# Editing a nanobody against a Mycolicibacterium helix-turn-helix protein

A glutamate projects from one helix of the target, a DNA-binding helix-turn-helix protein from Mycolicibacterium, and the starting nanobody surrounds it with charged, polar and hydrophobic side chains.

Target: MATLAIDRLTEAEAARVASLEELKAILVDAENRDVKREEFSELFALSIRVLELDQESAAKLFKTSRPTISRWAAGLSAPHILGRPAVFRALRKVANDRLRQHTASVVDASA

Starting nanobody: QVQLVESGGGLVQPGRSLRLSCAASGYTFTIVRMAWYRQAPGKQRELVASITRSGKTVYADSVKGRFTISRDNGKNTVYLQMNSLKPEDTAVYYCNVDFYDYWGQGTQVTVSS

In silico complex, binder last:
């Protein structure tokens, strides 16, 4: 029961985990350097998509409005340059939470 | 919807080089991340290398120092220069953009004596 079905789920889960780990590495790097507006918007939009954050959830996370989230993702605006590291750090924390949920889900599926 | 066409694979002897390319088309937005994955028979697909639009790269430990990813943003094309090829590099190589779950036919790389 567990071995073959878990192996297939493990392959899909491994791909998902690898994607989250890569996004996390990108975000750790971005958190520790000056990220100009164009790159900020690209990384922000990528993160929103990969983490599946809808506009409402992102607005709550960043204590801002849904229109502001849309403008950041579209490259029409960005937070002040001093605030960009905190945005990347928060997105990295979400990626970590997804990784923990993935591990917990695998353990629960084995029960 | 993005369309991806991989090319440049082949049969080569150990120690030789190959250069893979992948052209992305069918889109109107900037592609932030482009990547190469590979899958050997009986193994899981694994990340080989990725590159962002700004040029930040990630490499699998098994290919560091031997493989170099690059991209041409004007052509939305990603390249993988594979030097010092080993039999364990034998796999189908796939390109990927922005973490989408799109996997075409890929391009076969076979490293054998």
């Amino acid at each position: 029961m567990a071995t073959l079905a878990i192996d297939r789920l493990t392959e899909a889960e491994a791909a998902r985990v690898a994607s989250l780990e890569e996004l996390k590495a990108i975000l750790v790097d971005a958190e520790n350097r000056d990220v100009k507006r164009e790159e900020f918007s690209e990384l922000f939009a990528l993160s929103i998509r990969v983490l599946e954050l809808d506009q409402e959830s992102a607005a709550k996370l960043f204590k801002t409005s849904r229109p502001t989230i849309s403008r950041w993702a579209a490259g029409l605006s960005a937070p002040h340059i001093l605030g960009r590291p905190a945005v990347f750090r928060a997105l990295r924390k979400v990626a970590n939470d997804r990784l923990r949920q993935h591990t917990a889900s695998v353990v629960d599926a084995s029960a | 919807q993005v369309q991806l066409v991989e090319s440049g694979g082949g049969l080569v002897q150990p120690g030789r080089s190959l250069r893979l390319s992948c052209a992305a088309s069918g889109y109107t937005f900037t592609i932030v991340r482009m990547a190469w994955y590979r899958q050997a028979p009986g193994k899981q697909r694994e990340l080989v290398a990725s590159i962002t639009r700004s040029g930040k790269t990630v490499y699998a430990d098994s290919v560091k120092g031997r493989f170099t990813i690059s991209r041409d943003n004007g052509k939305n094309t990603v390249y993988l220069q594979m030097n010092s090829l080993k039999p364990e590099d034998t796999a189908v190589y796939y390109c990927n953009v922005d973490f989408y779950d799109y996997w075409g036919q890929g391009t076969q790389v076979t490293v054998s004596s």

That glutamate is target E22. Numbering runs sequentially along each chain, without an antibody scheme. All structures and binding outcomes here are computed, and none has been tested experimentally. Each variant is built from and compared with the incumbent, the best design so far, and its edits are dropped unless it takes that place.

## Variant 1

Q: If R53→S and K56→P in CDR2 were the only differences from the incumbent, would binding stay the same?

A: No, it is predicted to decrease. R53 forms a salt bridge with target E42, and K56 rests against target D29. The variant has no reliable pose. Lost charge or a backbone constrained by proline could be responsible.

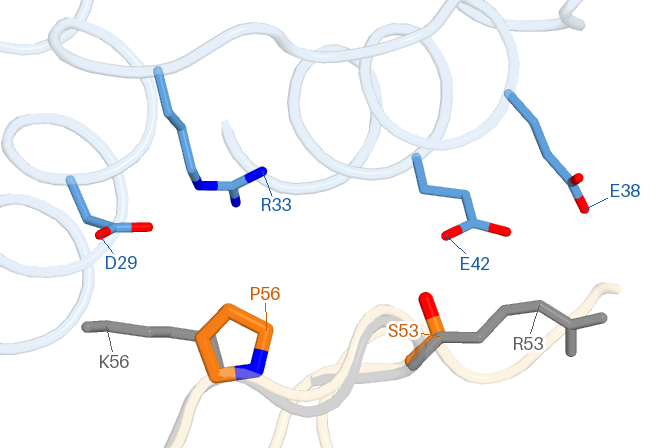
R53→S and K56→P overlaid on the incumbent's pose, with old side chains gray, new ones orange and target D29, R33, E38 and E42 blue. The close-ups each come from a single predicted structure, whose polar contacts are dashed; only those that persist from model to model count as bonds in the text.

## Variant 2

Q: Where does F99→M with Y100→K in CDR3 belong: stronger binder, weaker binder or no change?

A: Weaker, as modelled. F99 sits among target S19, E22, L46 and V50, while Y100 lies against target R49. With flexible chains replacing both rings, placement becomes uncertain. Neither edit can be blamed alone.

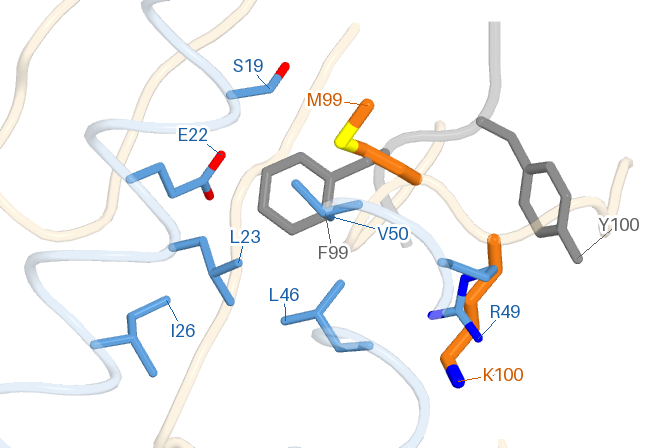
F99→M and Y100→K near target E22, L46, R49 and V50.

## Variant 3

Q: Suppose V58→L is swapped into CDR2. Is that an upgrade for binding?

A: Yes, a large predicted upgrade, and this becomes the incumbent. Valine only grazes target E22, whereas the longer leucine packs against it. That reach may settle the wider interface: binder T30 and V32 gain contact with target E42 and L46 respectively, and binder S54 hydrogen-bonds to target R33.

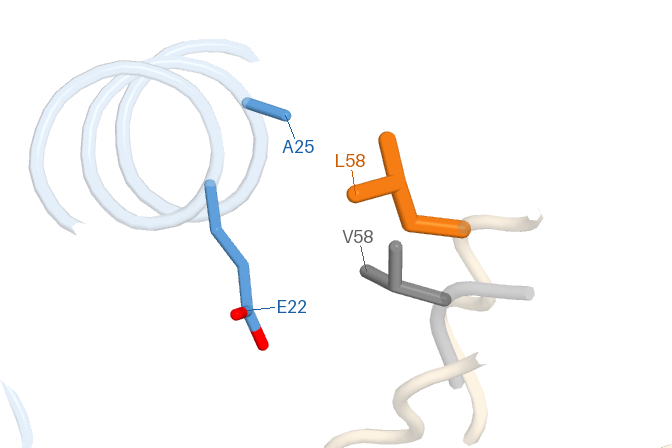
V58→L beside target E22 and A25.

## Variant 4

Q: Does binding get worse or better with V32→M and R33→D in CDR1?

A: Much worse, by prediction. V32 touches target E42 and L46, and binder R33 pairs with target E22. No dependable pose emerges. Aspartate probably repels E22, and methionine may also crowd its neighbours.

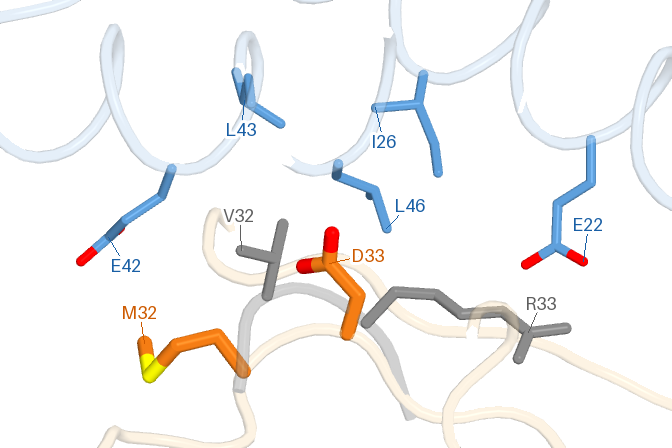
V32→M and R33→D overlaid on the incumbent's pose, near target E22, E42 and L46.

## Variant 5

Q: If only T30→E in CDR1 and F99→Y in CDR3 change, does binding hold steady?

A: No, it is expected to fall sharply. T30 hydrogen-bonds to target E42, and F99's partners include target I26, L46 and V50. The variant cannot be placed reliably, perhaps because acid meets acid, or because a hydroxyl enters a largely nonpolar patch.

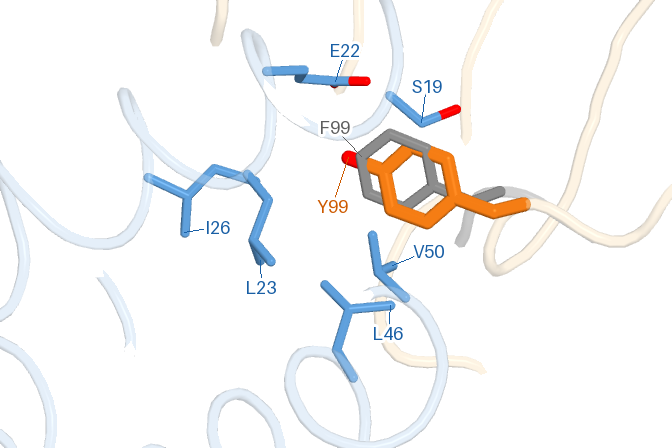
F99→Y among target I26, L46 and V50.

## Variant 6

Q: Is S50→D in CDR2 a case of stronger, weaker or unchanged binding?

A: Far weaker, as computed. Serine's hydroxyl hydrogen-bonds to target E22. Charged aspartate cannot donate that bond and probably repels the glutamate, which may explain the lack of a convincing pose.

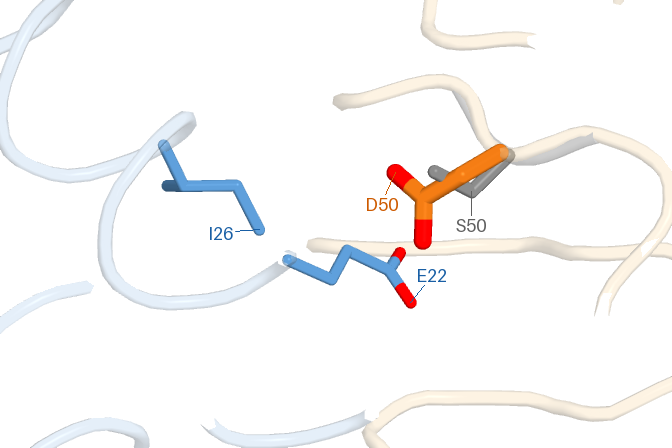
S50→D overlaid on the incumbent's pose, beside target E22 and I26.

## Variant 7

Q: Suppose CDR1 takes V32→L. Would that upgrade binding?

A: No, it is a large predicted downgrade. Valine touches target E42 and L46, while leucine keeps only L46. The nanobody shifts, separating binder Q44 from target E11 and binder T52 from target I26, and breaking binder R53's salt bridge. The space appears too tight for a larger residue.

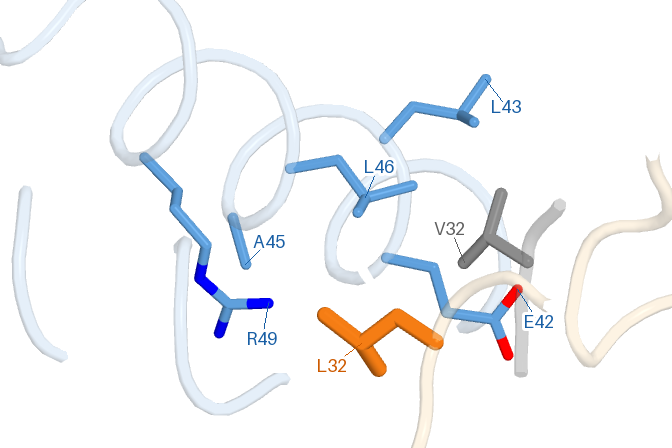
V32→L near target E42, L43 and L46.

## Variant 8

Q: Is binding worse or better with K56→F and L58→Y in CDR2?

A: Better, by prediction, and both edits enter the incumbent. F56 keeps lysine's contact with target D29 and adds target A25 and I26. Y58 keeps target E22 and also reaches A25. Framework L47 gains contact with E22, although binder F99 loses I26. The broad rings plausibly cover this helix more fully, but their shares are not separated here.

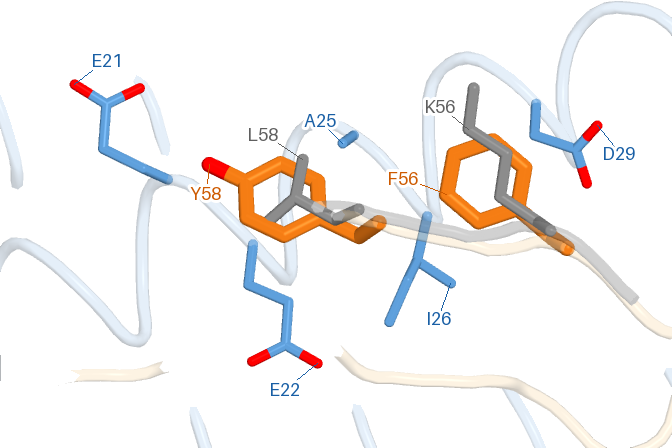
K56→F and L58→Y along target E22, A25, I26 and D29.

## Variant 9

Q: With F99→W in CDR3 as the sole difference, does binding remain the same?

A: No, modelled binding drops steeply. Tryptophan retains target S19, L46 and V50 but loses E22. The pose moves, costing binder S54 its bond to target R33 and binder Y100 its contact with target R49. The larger ring probably fits only by displacing the nanobody.

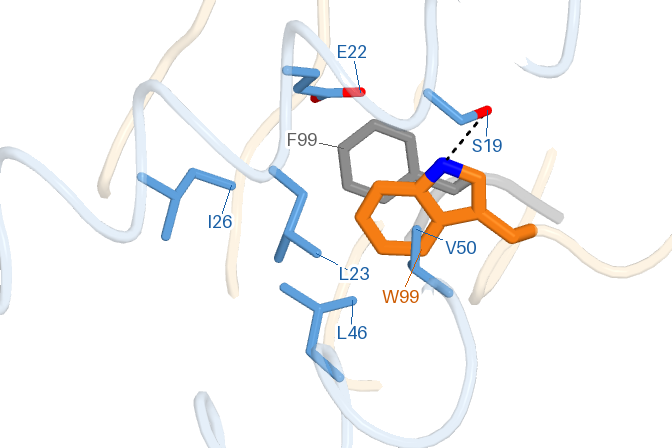
F99→W among target S19, E22, L46 and V50.

## Variant 10

Q: Which bin suits Y58→E in CDR2 with D98→F in CDR3: stronger, weaker or no change?

A: Much weaker, according to the prediction. Y58 covers target E22 and A25, while D98 touches target L46 and makes a backbone hydrogen bond with target R49. No trustworthy pose remains. An acid beside E22 looks unfavorable, but either edit could be responsible.

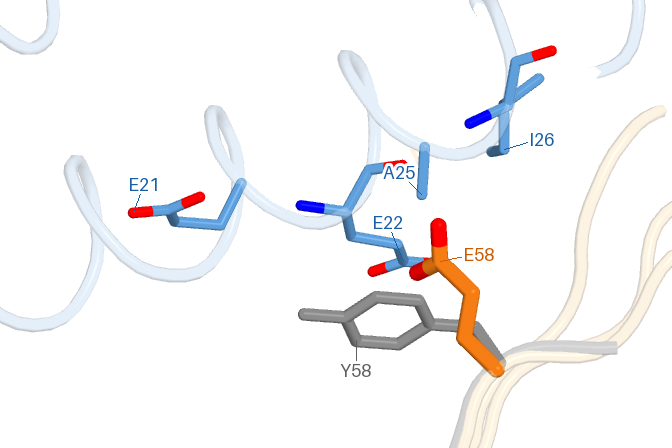
Y58→E overlaid on the incumbent's pose, near target E21, E22 and A25.

## Variant 11

Q: Suppose D98→F goes in alone. Is that an upgrade?

A: No, a large computed downgrade, so this edit suffices without Y58→E. With placement uncertain, the contacts with target L46 and R49 cannot be traced. Phenylalanine may be too bulky, or aspartate's charge may matter near the arginine.

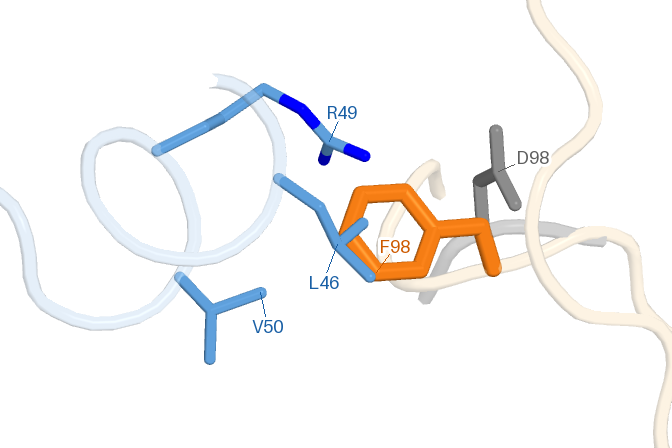
D98→F overlaid on the incumbent's pose, near target L46, R49 and V50.

## Variant 12

Q: Does T30→I in CDR1 make binding worse or better?

A: The prediction is far worse. Threonine lies against target E42, and the isoleucine variant finds no credible pose. A small polar residue presumably suits this charged neighbour better than a larger hydrocarbon does.

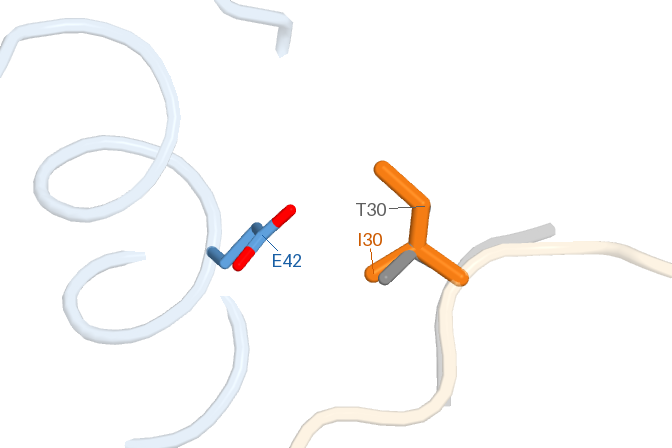
T30→I overlaid on the incumbent's pose, beside target E42.

## Variant 13

Q: If F56→L in CDR2 is the only edit, is binding unchanged?

A: No, it is expected to decrease. Leucine keeps target I26 and D29 but misses A25, and binder L47 loses target E22. This suggests that the ring's breadth at position 56 contributes in its own right.

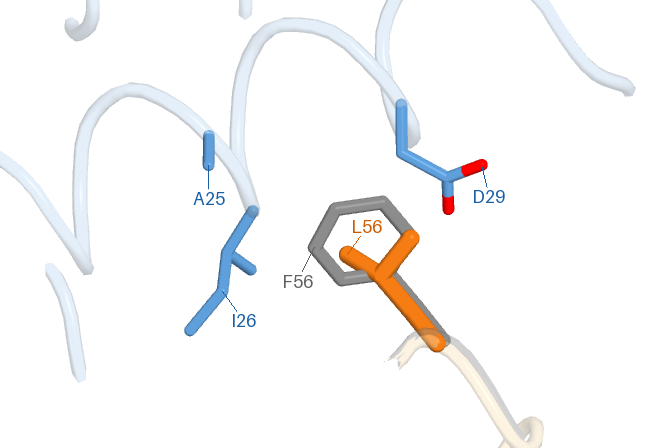
F56→L beside target A25, I26 and D29.

## Variant 14

Q: How should Y58→M in CDR2 with F99→K in CDR3 be sorted: stronger, weaker or unchanged?

A: Far weaker, as modelled. Methionine preserves tyrosine's contacts with target E22 and A25. Lysine keeps target V50 but leaves S19, E22 and L46 for R49 and a salt bridge with E52. Binder S54 also loses its bond to target R33. The new bridge apparently cannot repay the lost packing, though methionine may share the blame.

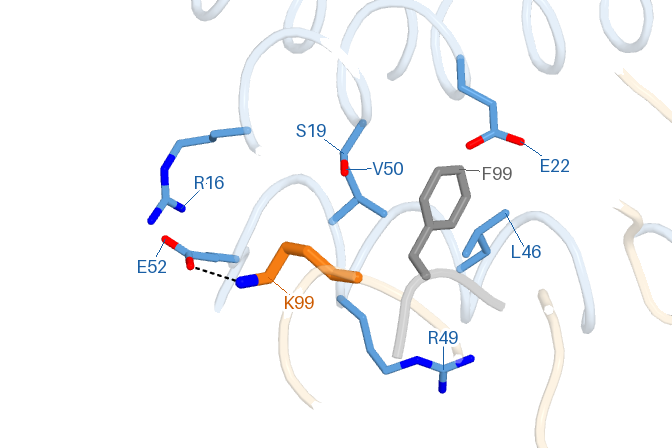
F99→K near target L46, R49, V50 and E52.

## Variant 15

Q: Suppose R53→T in CDR2 and F99→S in CDR3 arrive together. Is binding upgraded?

A: No, it is heavily downgraded in the prediction. The edits remove the charge that pairs with target E42 and the ring that covers target L46 and V50. Either loss could explain why no reliable pose is found.

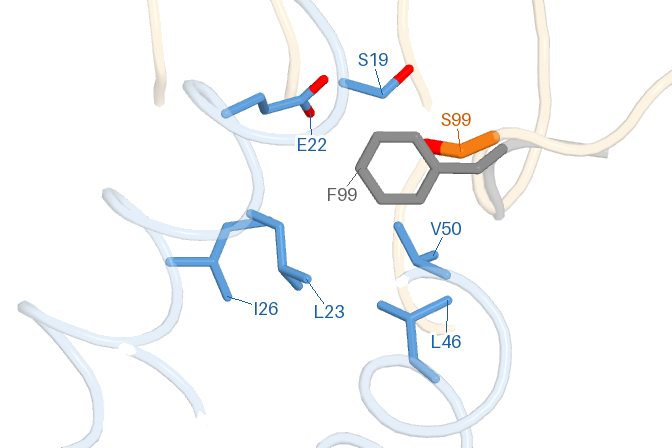
F99→S overlaid on the incumbent's pose, near target S19, E22, L46 and V50.

## Variant 16

Q: Would binding be worse or better with T52→S in CDR2?

A: Much worse, as computed. Threonine rests on target I26. Serine keeps the hydroxyl but lacks the methyl group, and placement becomes doubtful. Lost packing is plausible, although this contact hardly explains so large an effect.

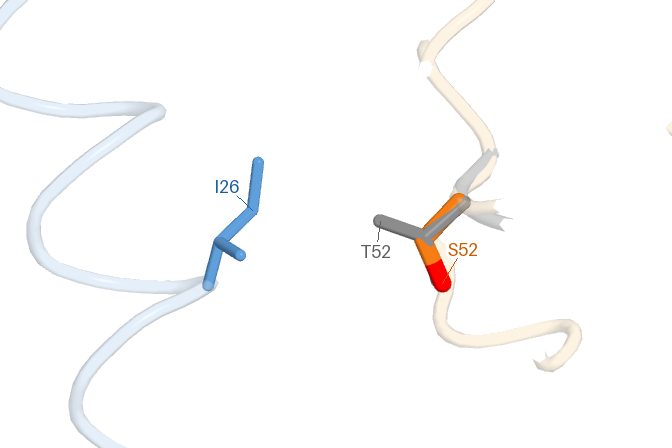
T52→S overlaid on the incumbent's pose, beside target I26.

## Variant 17

Q: If the binder differs only by R33→Y in CDR1, does binding stay level?

A: No, predicted binding falls greatly. Tyrosine hydrogen-bonds to target E22 and lies against both E22 and I26, but the salt bridge disappears and binder Y58 loses target A25. Positive charge seems to matter more here than added packing.

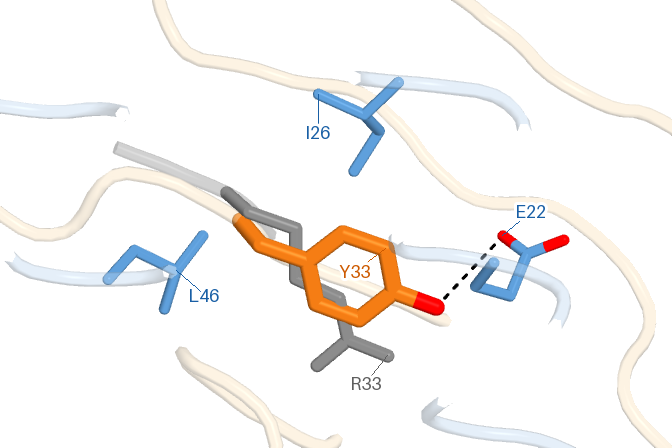
R33→Y near target E22, I26 and L46.

## Variant 18

Q: Does Y100→L in CDR3 count as stronger, weaker or no change?

A: Essentially no predicted change, so the incumbent stays. Tyrosine lies against target R49, while leucine only brushes it. That packing seems to contribute little.

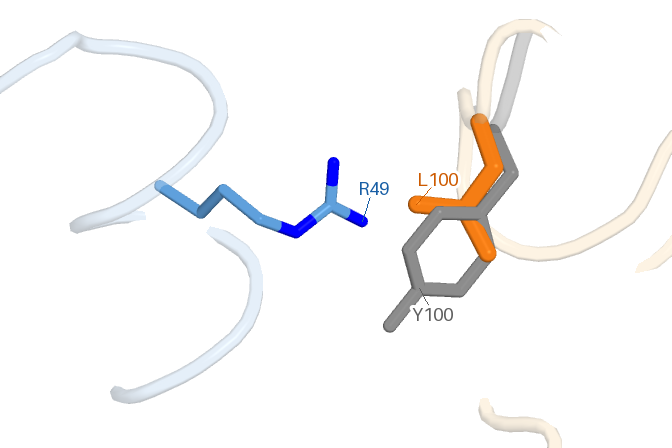
Y100→L beside target R49.

## What this target wants

The best design is variant 8, which carries K56→F and V58→Y relative to the start. It has a confidently modelled interface and is predicted to bind far better than the starting nanobody.

Final nanobody: QVQLVESGGGLVQPGRSLRLSCAASGYTFTIVRMAWYRQAPGKQRELVASITRSGFTYYADSVKGRFTISRDNGKNTVYLQMNSLKPEDTAVYYCNVDFYDYWGQGTQVTVSS

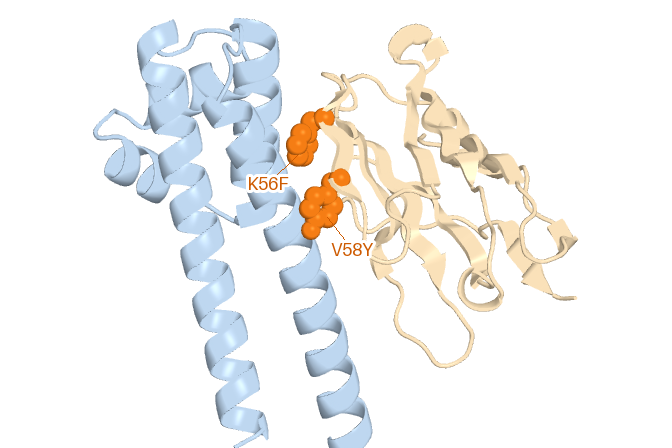
The final complex, with the target pale blue, the binder pale orange and the edited side chains F56 and Y58 as orange spheres.

The predictions favor meeting the target's acids with positive charges and small hydroxyl groups. Binder R33 and S50 serve target E22, while binder T30 and R53 serve target E42, although R53 is never edited alone. They also favor broad side chains at binder positions 56 and 58, covering the target helix from E22 to D29.

Elsewhere, close fit appears to count: binder V32 and D98 against target L46, binder T52 against target I26, and binder F99 against target L46 and V50. Binder position 100 tolerates leucine. The predictions argue against placing acids near the target's glutamates, adding bulk at binder positions 30, 32, 98 or 99, and trimming positions 52 or 56.